Interviewer: The target is a DUF3052 domain-containing protein from Deinococcus: MHLKPELRIQVFGEPQPTPEEHITGNTTADPDAVVAHAHNQQELEALLPDLRGAIKKNTLIWLLYPKGNKAFHRDTIHTFMRTQGLQGTSMISVDKIWSAMRFKMLD

The starting binder is a nanobody, numbered sequentially along its chain: EVQLQESGGGLVQAGGSLRLSCAASGSVSGILATGWYRQAPGKQREVVAVIFFFGEERYVDSVKGRFTISRDNAKNTVYLQMNSLKPEDTAVYYCNVKFFTRGGSDEWGKGTLVTVSS

This is the structural model for those sequences.
């Protein structure tokens, strides 16, 4: 009987800003899902290199972003992430603070 | 602050079927994923199936095609339909929820025993 993997979720960013944390989840090779939190465009750009290093073809990708930010919202995020090879596929309200957008890799 | 209530376990002959239920109550907002894990005696706990917030389903290879995870949002309940059961599926099955929020917080059910006999 061989070992079977745990569900592997790698978290990027913090739900609340912390000046010294860039990645807060466990580091996992080939995670099943990545969950990123970004409060603004600068935070999103900062986490992208590590996020892209973690994802594979079938990795589930979510970005949480705050509601009510006129400079950083669904349309700006979708447009920017597409330039990064990531296509937005779904958007939902998580709670009163956060929305989430799901992405997949473009071929 | 989320409570998970599992049901549906039991004894079944090989080739049979069972449906497990995991009802969630309390603070159910912000759930990233709900899943089923199992632990056989002397083995590590392993993921069996997970349903993510947007409905994406993932299965461990040993159950793919035999087990189906599903969700009824009106009842805050996640199901595991287990078909073509084998003796190696014998384990305690646990419901687990993971949240979007920081800390990777988990909530676990108490588990329900599934025994598959020859």
């Amino acid at each position: 009987m061989h070992l079977k993997p745990e569900l592997r979720i790698q978290v990027f960013g913090e739900p609340q800003p912390t000046p010294e944390e860039h990645i807060t989840g466990n580091t996992t090779a080939d995670p099943d899902a990545v969950v990123a939190h970004a409060h603004n465009q600068q935070e999103l750009e900062a986490l992208l290199p590590d996020l892209r290093g973690a994802i594979k073809k079938n990795t589930l990708i979510w970005l949480l972003y705050p509601k009510g930010n006129k400079a950083f919202h669904r349309d700006t995020i979708h447009t920017f992430m597409r330039t990064q090879g990531l296509q937005g596929t779904s958007m939902i309200s998580v709670d009163k603070i956060w929305s989430a957008m799901r992405f997949k890799m473009l071929d | 602050e989320v409570q998970l209530q599992e049901s549906g376990g039991g004894l079944v002959q090989a080739g049979g079927s069972l449906r497990l239920s995991c009802a969630a109550s309390g603070s159910v907002s912000g759930i990233l994923a709900t899943g089923w894990y199992r632990q056989a005696p002397g083995k590590q706990r392993e993921v069996v199936a997970v349903i993510f917030f947007f409905g994406e389903e993932r299965y461990v290879d040993s159950v793919k095609g035999r087990f189906t995870i599903s969700r009824d949002n009106a009842k805050n309940t996640v199901y595991l339909q287990m078909n073509s059961l084998k003796p190696e599926d014998t384990a305690v099955y646990y419901c687990n929820v993971k949240f979007f929020t920081r800390g990777g917080s988990d909530e676990w059910g108490k588990g329900t025993l599934v025994t598959v006999s020859s």

Designer: Every structure and outcome here reflects a prediction of the interface, not a laboratory measurement.

Interviewer: What happens with F52M in the binder's CDR2 and F100L in its CDR3?

Designer: The pair is predicted to diminish binding, so the starting design remains our reference. Originally F52 rests against target L60 and W62, while F100 meets target W62, L64 and V94. With both rings gone, the binder cannot be placed reliably, and neither substitution can be blamed alone.

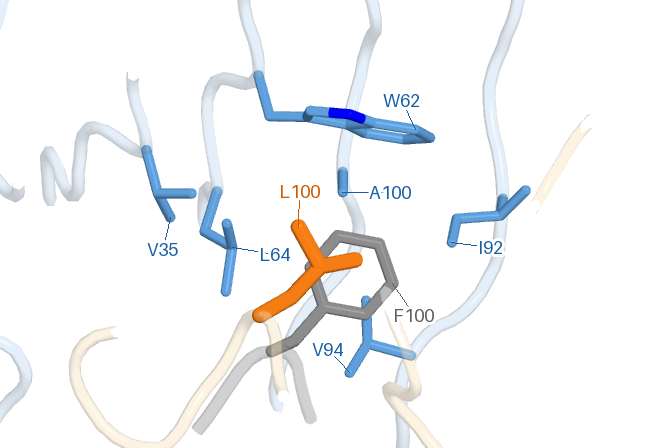
F100L near target W62, L64 and V94, with the old side chain gray, the new one orange and target residues blue. Only one of the repeated predictions is pictured each time, with dashes for its possible hydrogen bonds; the description keeps to bonds found in a majority of the models.

Interviewer: And F100W by itself?

Designer: Computed binding goes down. F100 combines nonpolar packing with a backbone hydrogen bond to target H37. Tryptophan may be too bulky for that site, though the new pose is too uncertain to tell.

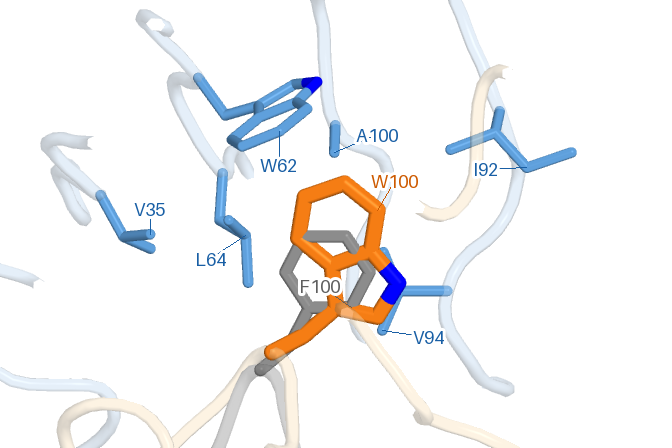
F100W among target V35, W62, L64 and V94.

Interviewer: What about S29G in CDR1 with F54Y in CDR2?

Designer: That design is predicted to bind more weakly. In the reference, S29 grazes target V94, and F54 lies against target W62, S90, I92 and R102. No dependable pose emerges afterward, so either a looser loop or the added hydroxyl could be responsible.

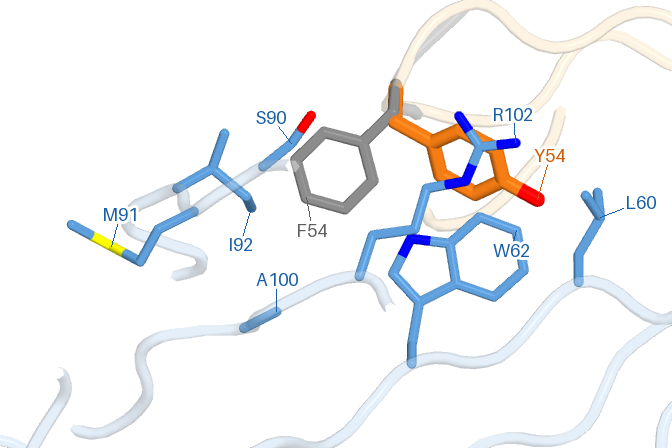
F54Y laid onto the earlier design's pose, beside target W62, S90, I92 and R102.

Interviewer: How does F54E fare?

Designer: It is predicted to boost binding, and this design becomes the reference. Glutamate gives up the ring's contact with target I92 but still touches W62, while hydrogen bonding to S90 and forming a salt bridge with R102. An acid seems to suit these polar target neighbors better than a ring that only leans on them.

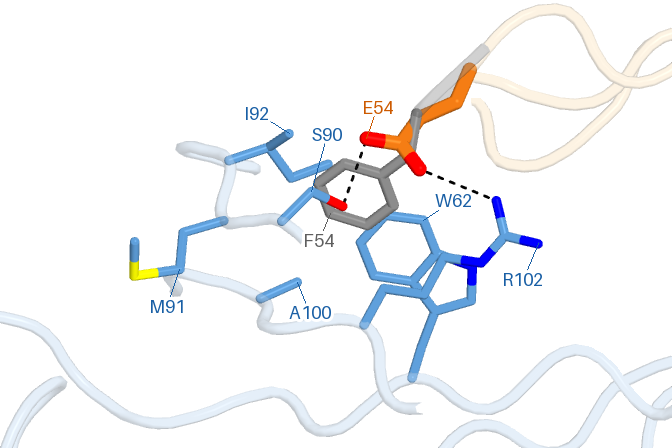
F54E with target W62, S90, I92 and R102.

Interviewer: What do K98T and S105R do in CDR3?

Designer: Computed binding is about unchanged, so neither is kept. The shorter T98 retains target I9 but loses L7, and R105 has no stable partner where serine brushed target T18. Meanwhile binder F52 gains target L7 and binder F53 gains target W62, perhaps offsetting the losses.

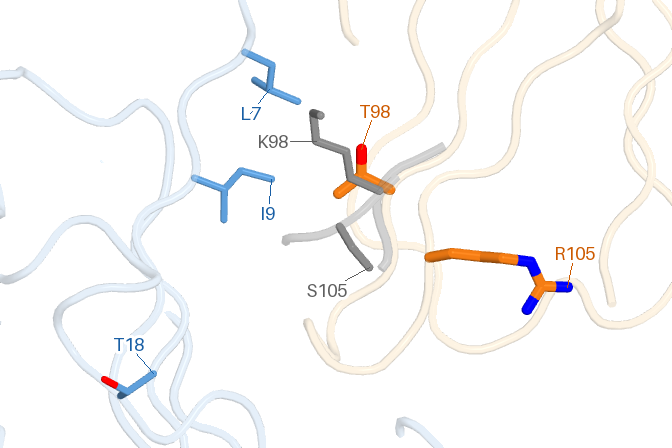
K98T and S105R with target L7, I9 and T18.

Interviewer: And R58H in CDR2?

Designer: The modelled interface deteriorates. In the current reference, arginine lies along target M1 and L3, whereas histidine reaches only L3. Arginine's length, and possibly its charge, appears useful here.

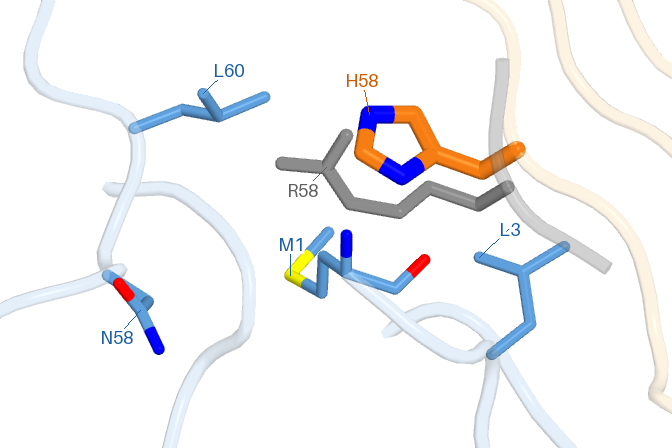
R58H near target M1, L3, N58 and L60.

Interviewer: What comes of pairing F100L with T101W in CDR3?

Designer: Computed binding goes down sharply. Leucine keeps the nonpolar neighbors of F100, but the backbone hydrogen bond to target H37 disappears. Binder position 101 shifts from target W98 to V94, and binder E54 leans on target R102 instead of W62. The loop may be sitting differently, through either substitution or both.

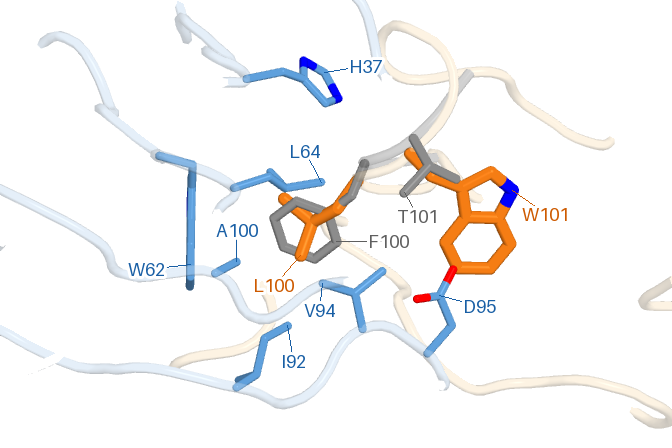
F100L and T101W with target H37, W62, L64 and V94.

Interviewer: How about S29F with E54F?

Designer: This design is predicted to bind more weakly. F29 only skims target V94, as serine did. F54 recovers target I92 but forfeits the hydrogen bond to S90 and the salt bridge with R102. Given the earlier result for F54E alone, losing the acid is the likely cause.

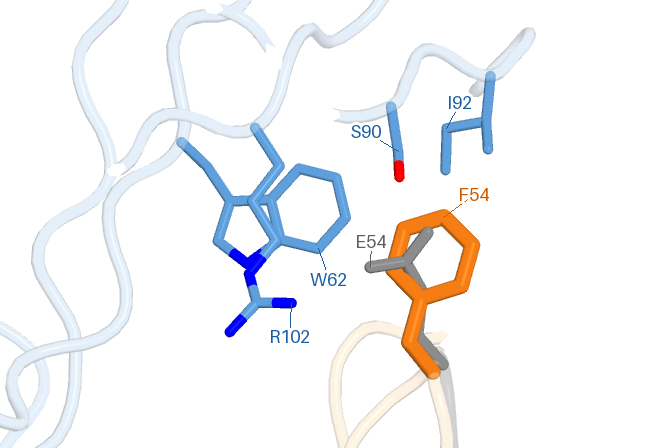
E54F beside target W62, S90, I92 and R102.

Interviewer: What about A33V in CDR1 with K98R in CDR3?

Designer: The modelled interface improves, and both join E54 in the reference. Alanine had no consistent target contact, while the larger valine reaches target L7, a natural nonpolar match. R98 keeps target I9 but lets go of L7. Valine's contact is a plausible explanation, although this design does not separate the substitutions.

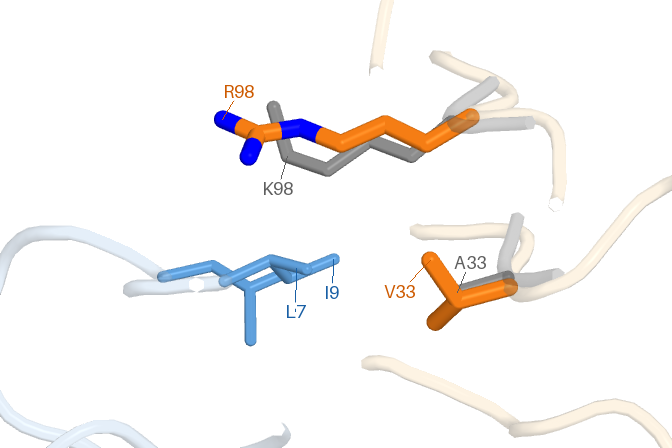
K98R and A33V with target L7 and I9.

Interviewer: What does F100M do?

Designer: It is predicted to diminish binding. Methionine preserves the backbone hydrogen bond to target H37 and the contacts with W62, L64 and V94, but misses I92. A flexible chain probably fills this hydrophobic patch less fully than the flat phenyl ring.

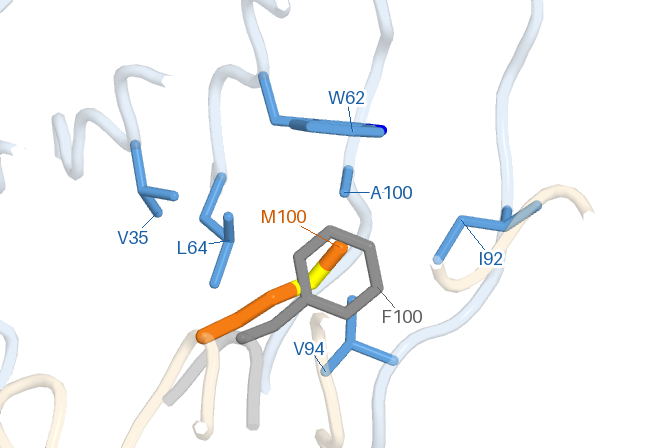
F100M among target W62, L64, I92 and V94.

Interviewer: And F53T in CDR2 together with S105R?

Designer: The design is predicted to bind more tightly, so both are carried into the reference. Threonine stays against target W62 while dropping phenylalanine's contact with I92. Binder position 105 has no lasting partner before or after. The contacts do not explain the gain, and neither substitution can claim it alone.

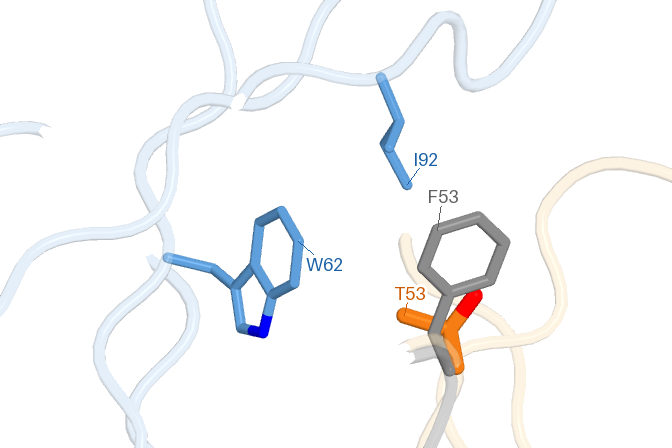
F53T beside target W62 and I92.

Interviewer: How do V33A and F52Y fare together?

Designer: Computed binding goes down. Alanine no longer reaches target L7, while Y52 meets target L60 as phenylalanine did. A salt bridge that binder R58 makes with target D32 in the reference also vanishes. Either the lost packing or the new hydroxyl could be unsettling this region.

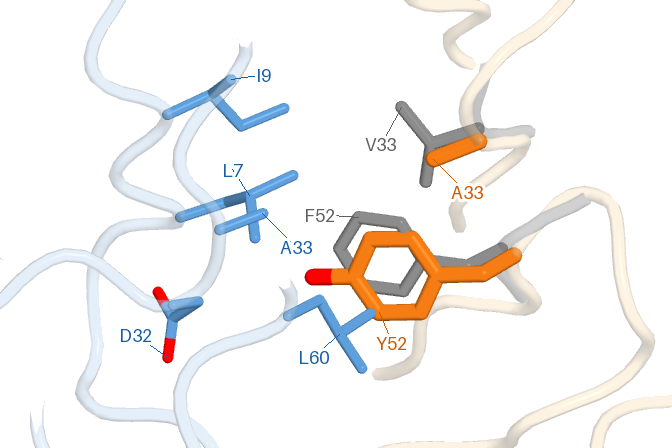
F52Y and V33A with target L7, I9, D32 and L60.

Interviewer: What happens with E54F and R98K, which both restore starting residues?

Designer: The modelled interface deteriorates. F54 again replaces the polar bonds to target S90 and R102 with packing, and K98 touches target L7 instead of I9. Binder L32 picks up target V35 and W62, apparently without compensating. This fits a preference for the acid, though lysine may contribute too.

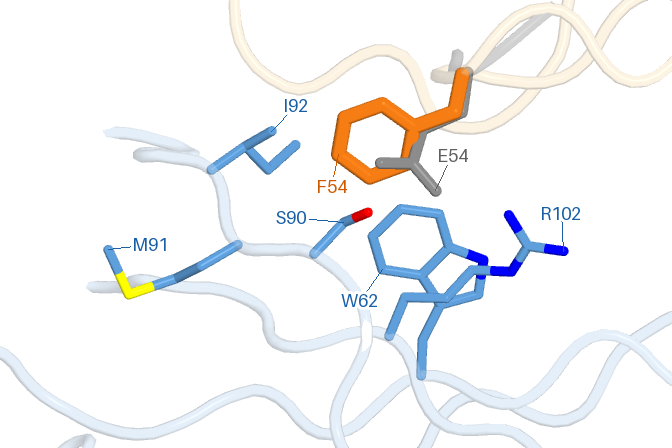
E54F near target W62, S90, I92 and R102.

Interviewer: What about F100R?

Designer: It is predicted to bind far more weakly. Phenylalanine nestles among target W62, L64, I92 and V94, whereas the arginine design has no trustworthy placement. Burying a positive charge among those nonpolar side chains would presumably be costly.

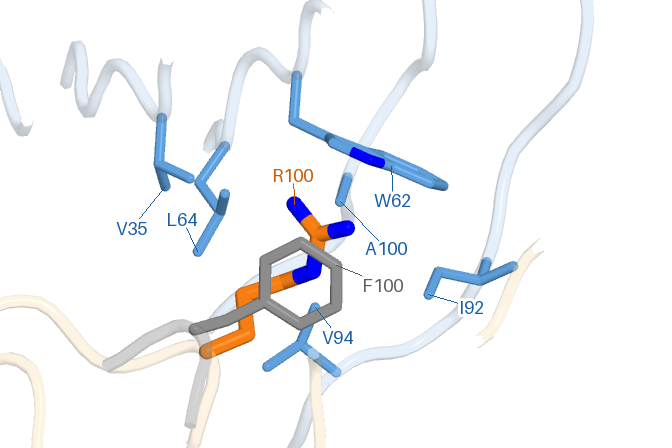
F100R laid onto the earlier design's pose, among target W62, L64, I92 and V94.

Interviewer: And G104S in CDR3?

Designer: Computed binding holds roughly level, and the reference keeps glycine. G104 has no regular target contact, and serine only brushes target P17 and H22, probably too lightly to matter.

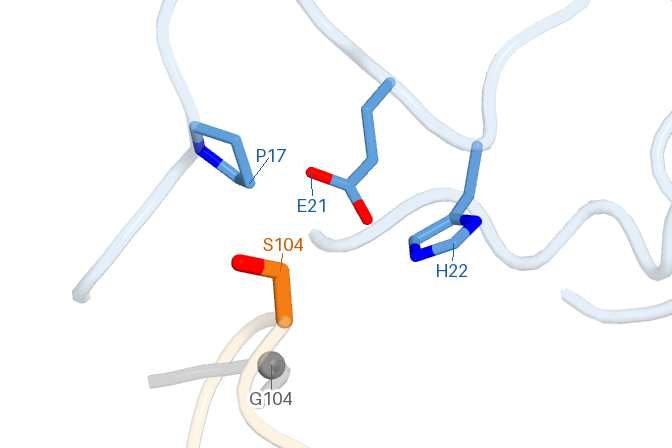
G104S near target P17, E21 and H22.

Interviewer: What if G104S comes with V33N?

Designer: That combination is predicted to diminish binding. S104 finds no stable partner and was neutral alone, which points to V33N. Polar asparagine merely grazes target L7 and I9, where valine sat against L7. Binder V47 also loses target P5 and binder T53 loses target W62, although binder E46 gains target K4.

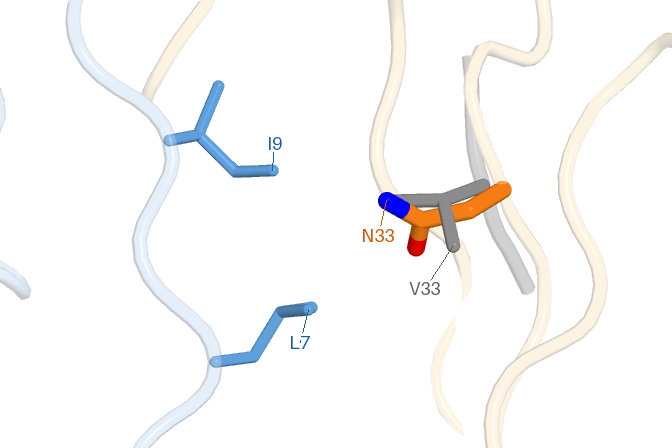
V33N beside target L7 and I9.

Interviewer: How about V33L with E56W in CDR2?

Designer: The modelled interface deteriorates greatly. Leucine still meets target L7, now joined by binder V47. Tryptophan lies against target L60 and R102 but cannot keep glutamate's salt bridge to R102, and the bridge from binder R58 to target D32 goes too. Lost charge pairing is a likely cause, though added bulk at either position may matter.

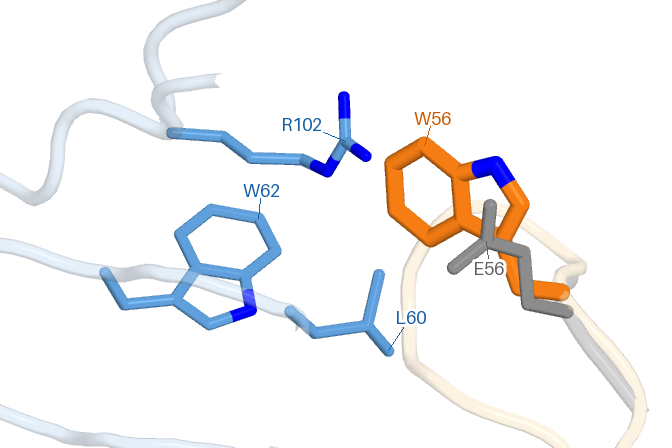
E56W with target L60, W62 and R102.

Interviewer: Which design comes out best overall?

Designer: The one carrying A33V, F53T, F54E, K98R and S105R. It is predicted to bind far more tightly than the start, with a confidently modelled interface. Its sequence is: EVQLQESGGGLVQAGGSLRLSCAASGSVSGILVTGWYRQAPGKQREVVAVIFTEGEERYVDSVKGRFTISRDNAKNTVYLQMNSLKPEDTAVYYCNVRFFTRGGRDEWGKGTLVTVSS

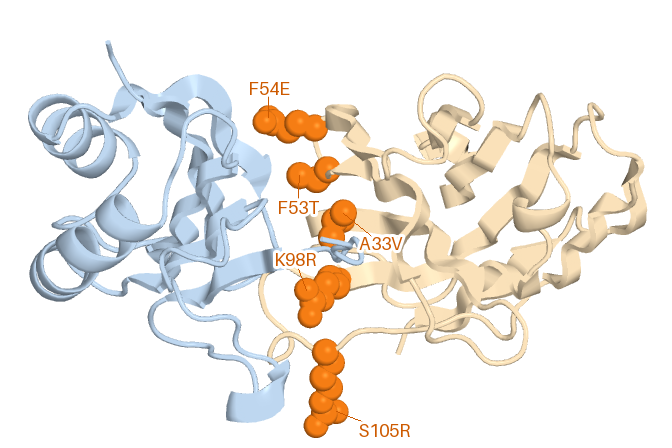
The whole final complex, with the target pale blue, the binder pale orange and side chains that differ from the start as orange spheres.

Interviewer: So what does this target want from a binder?

Designer: The predictions favor well-fitted nonpolar contacts flanked by matched charges. Binder position 100 does best with phenylalanine, covering target W62, L64, I92 and V94 while its backbone bonds to H37. Glutamates at binder positions 54 and 56 pair with target R102, and E54, whose benefit was seen in isolation, also bonds to target S90. The binder's long, positive R58 pairs with target D32 and bonds to the backbone of target N58.

Around these, binder V33 and V50 offer compact nonpolar side chains to target L7, binder L32 and R98 meet target I9, and binder F52 covers target L60. A small threonine suffices at binder position 53, and framework V47 rests against target P5 and E6.

The predictions argue against tryptophan, methionine and especially arginine at binder position 100, histidine at 58, and probably asparagine at 33. Designs that trade either glutamate for an aromatic ring, or carry leucine at 100, also fare worse, though always alongside another substitution. Matching the local chemistry appears to count for more than adding bulk.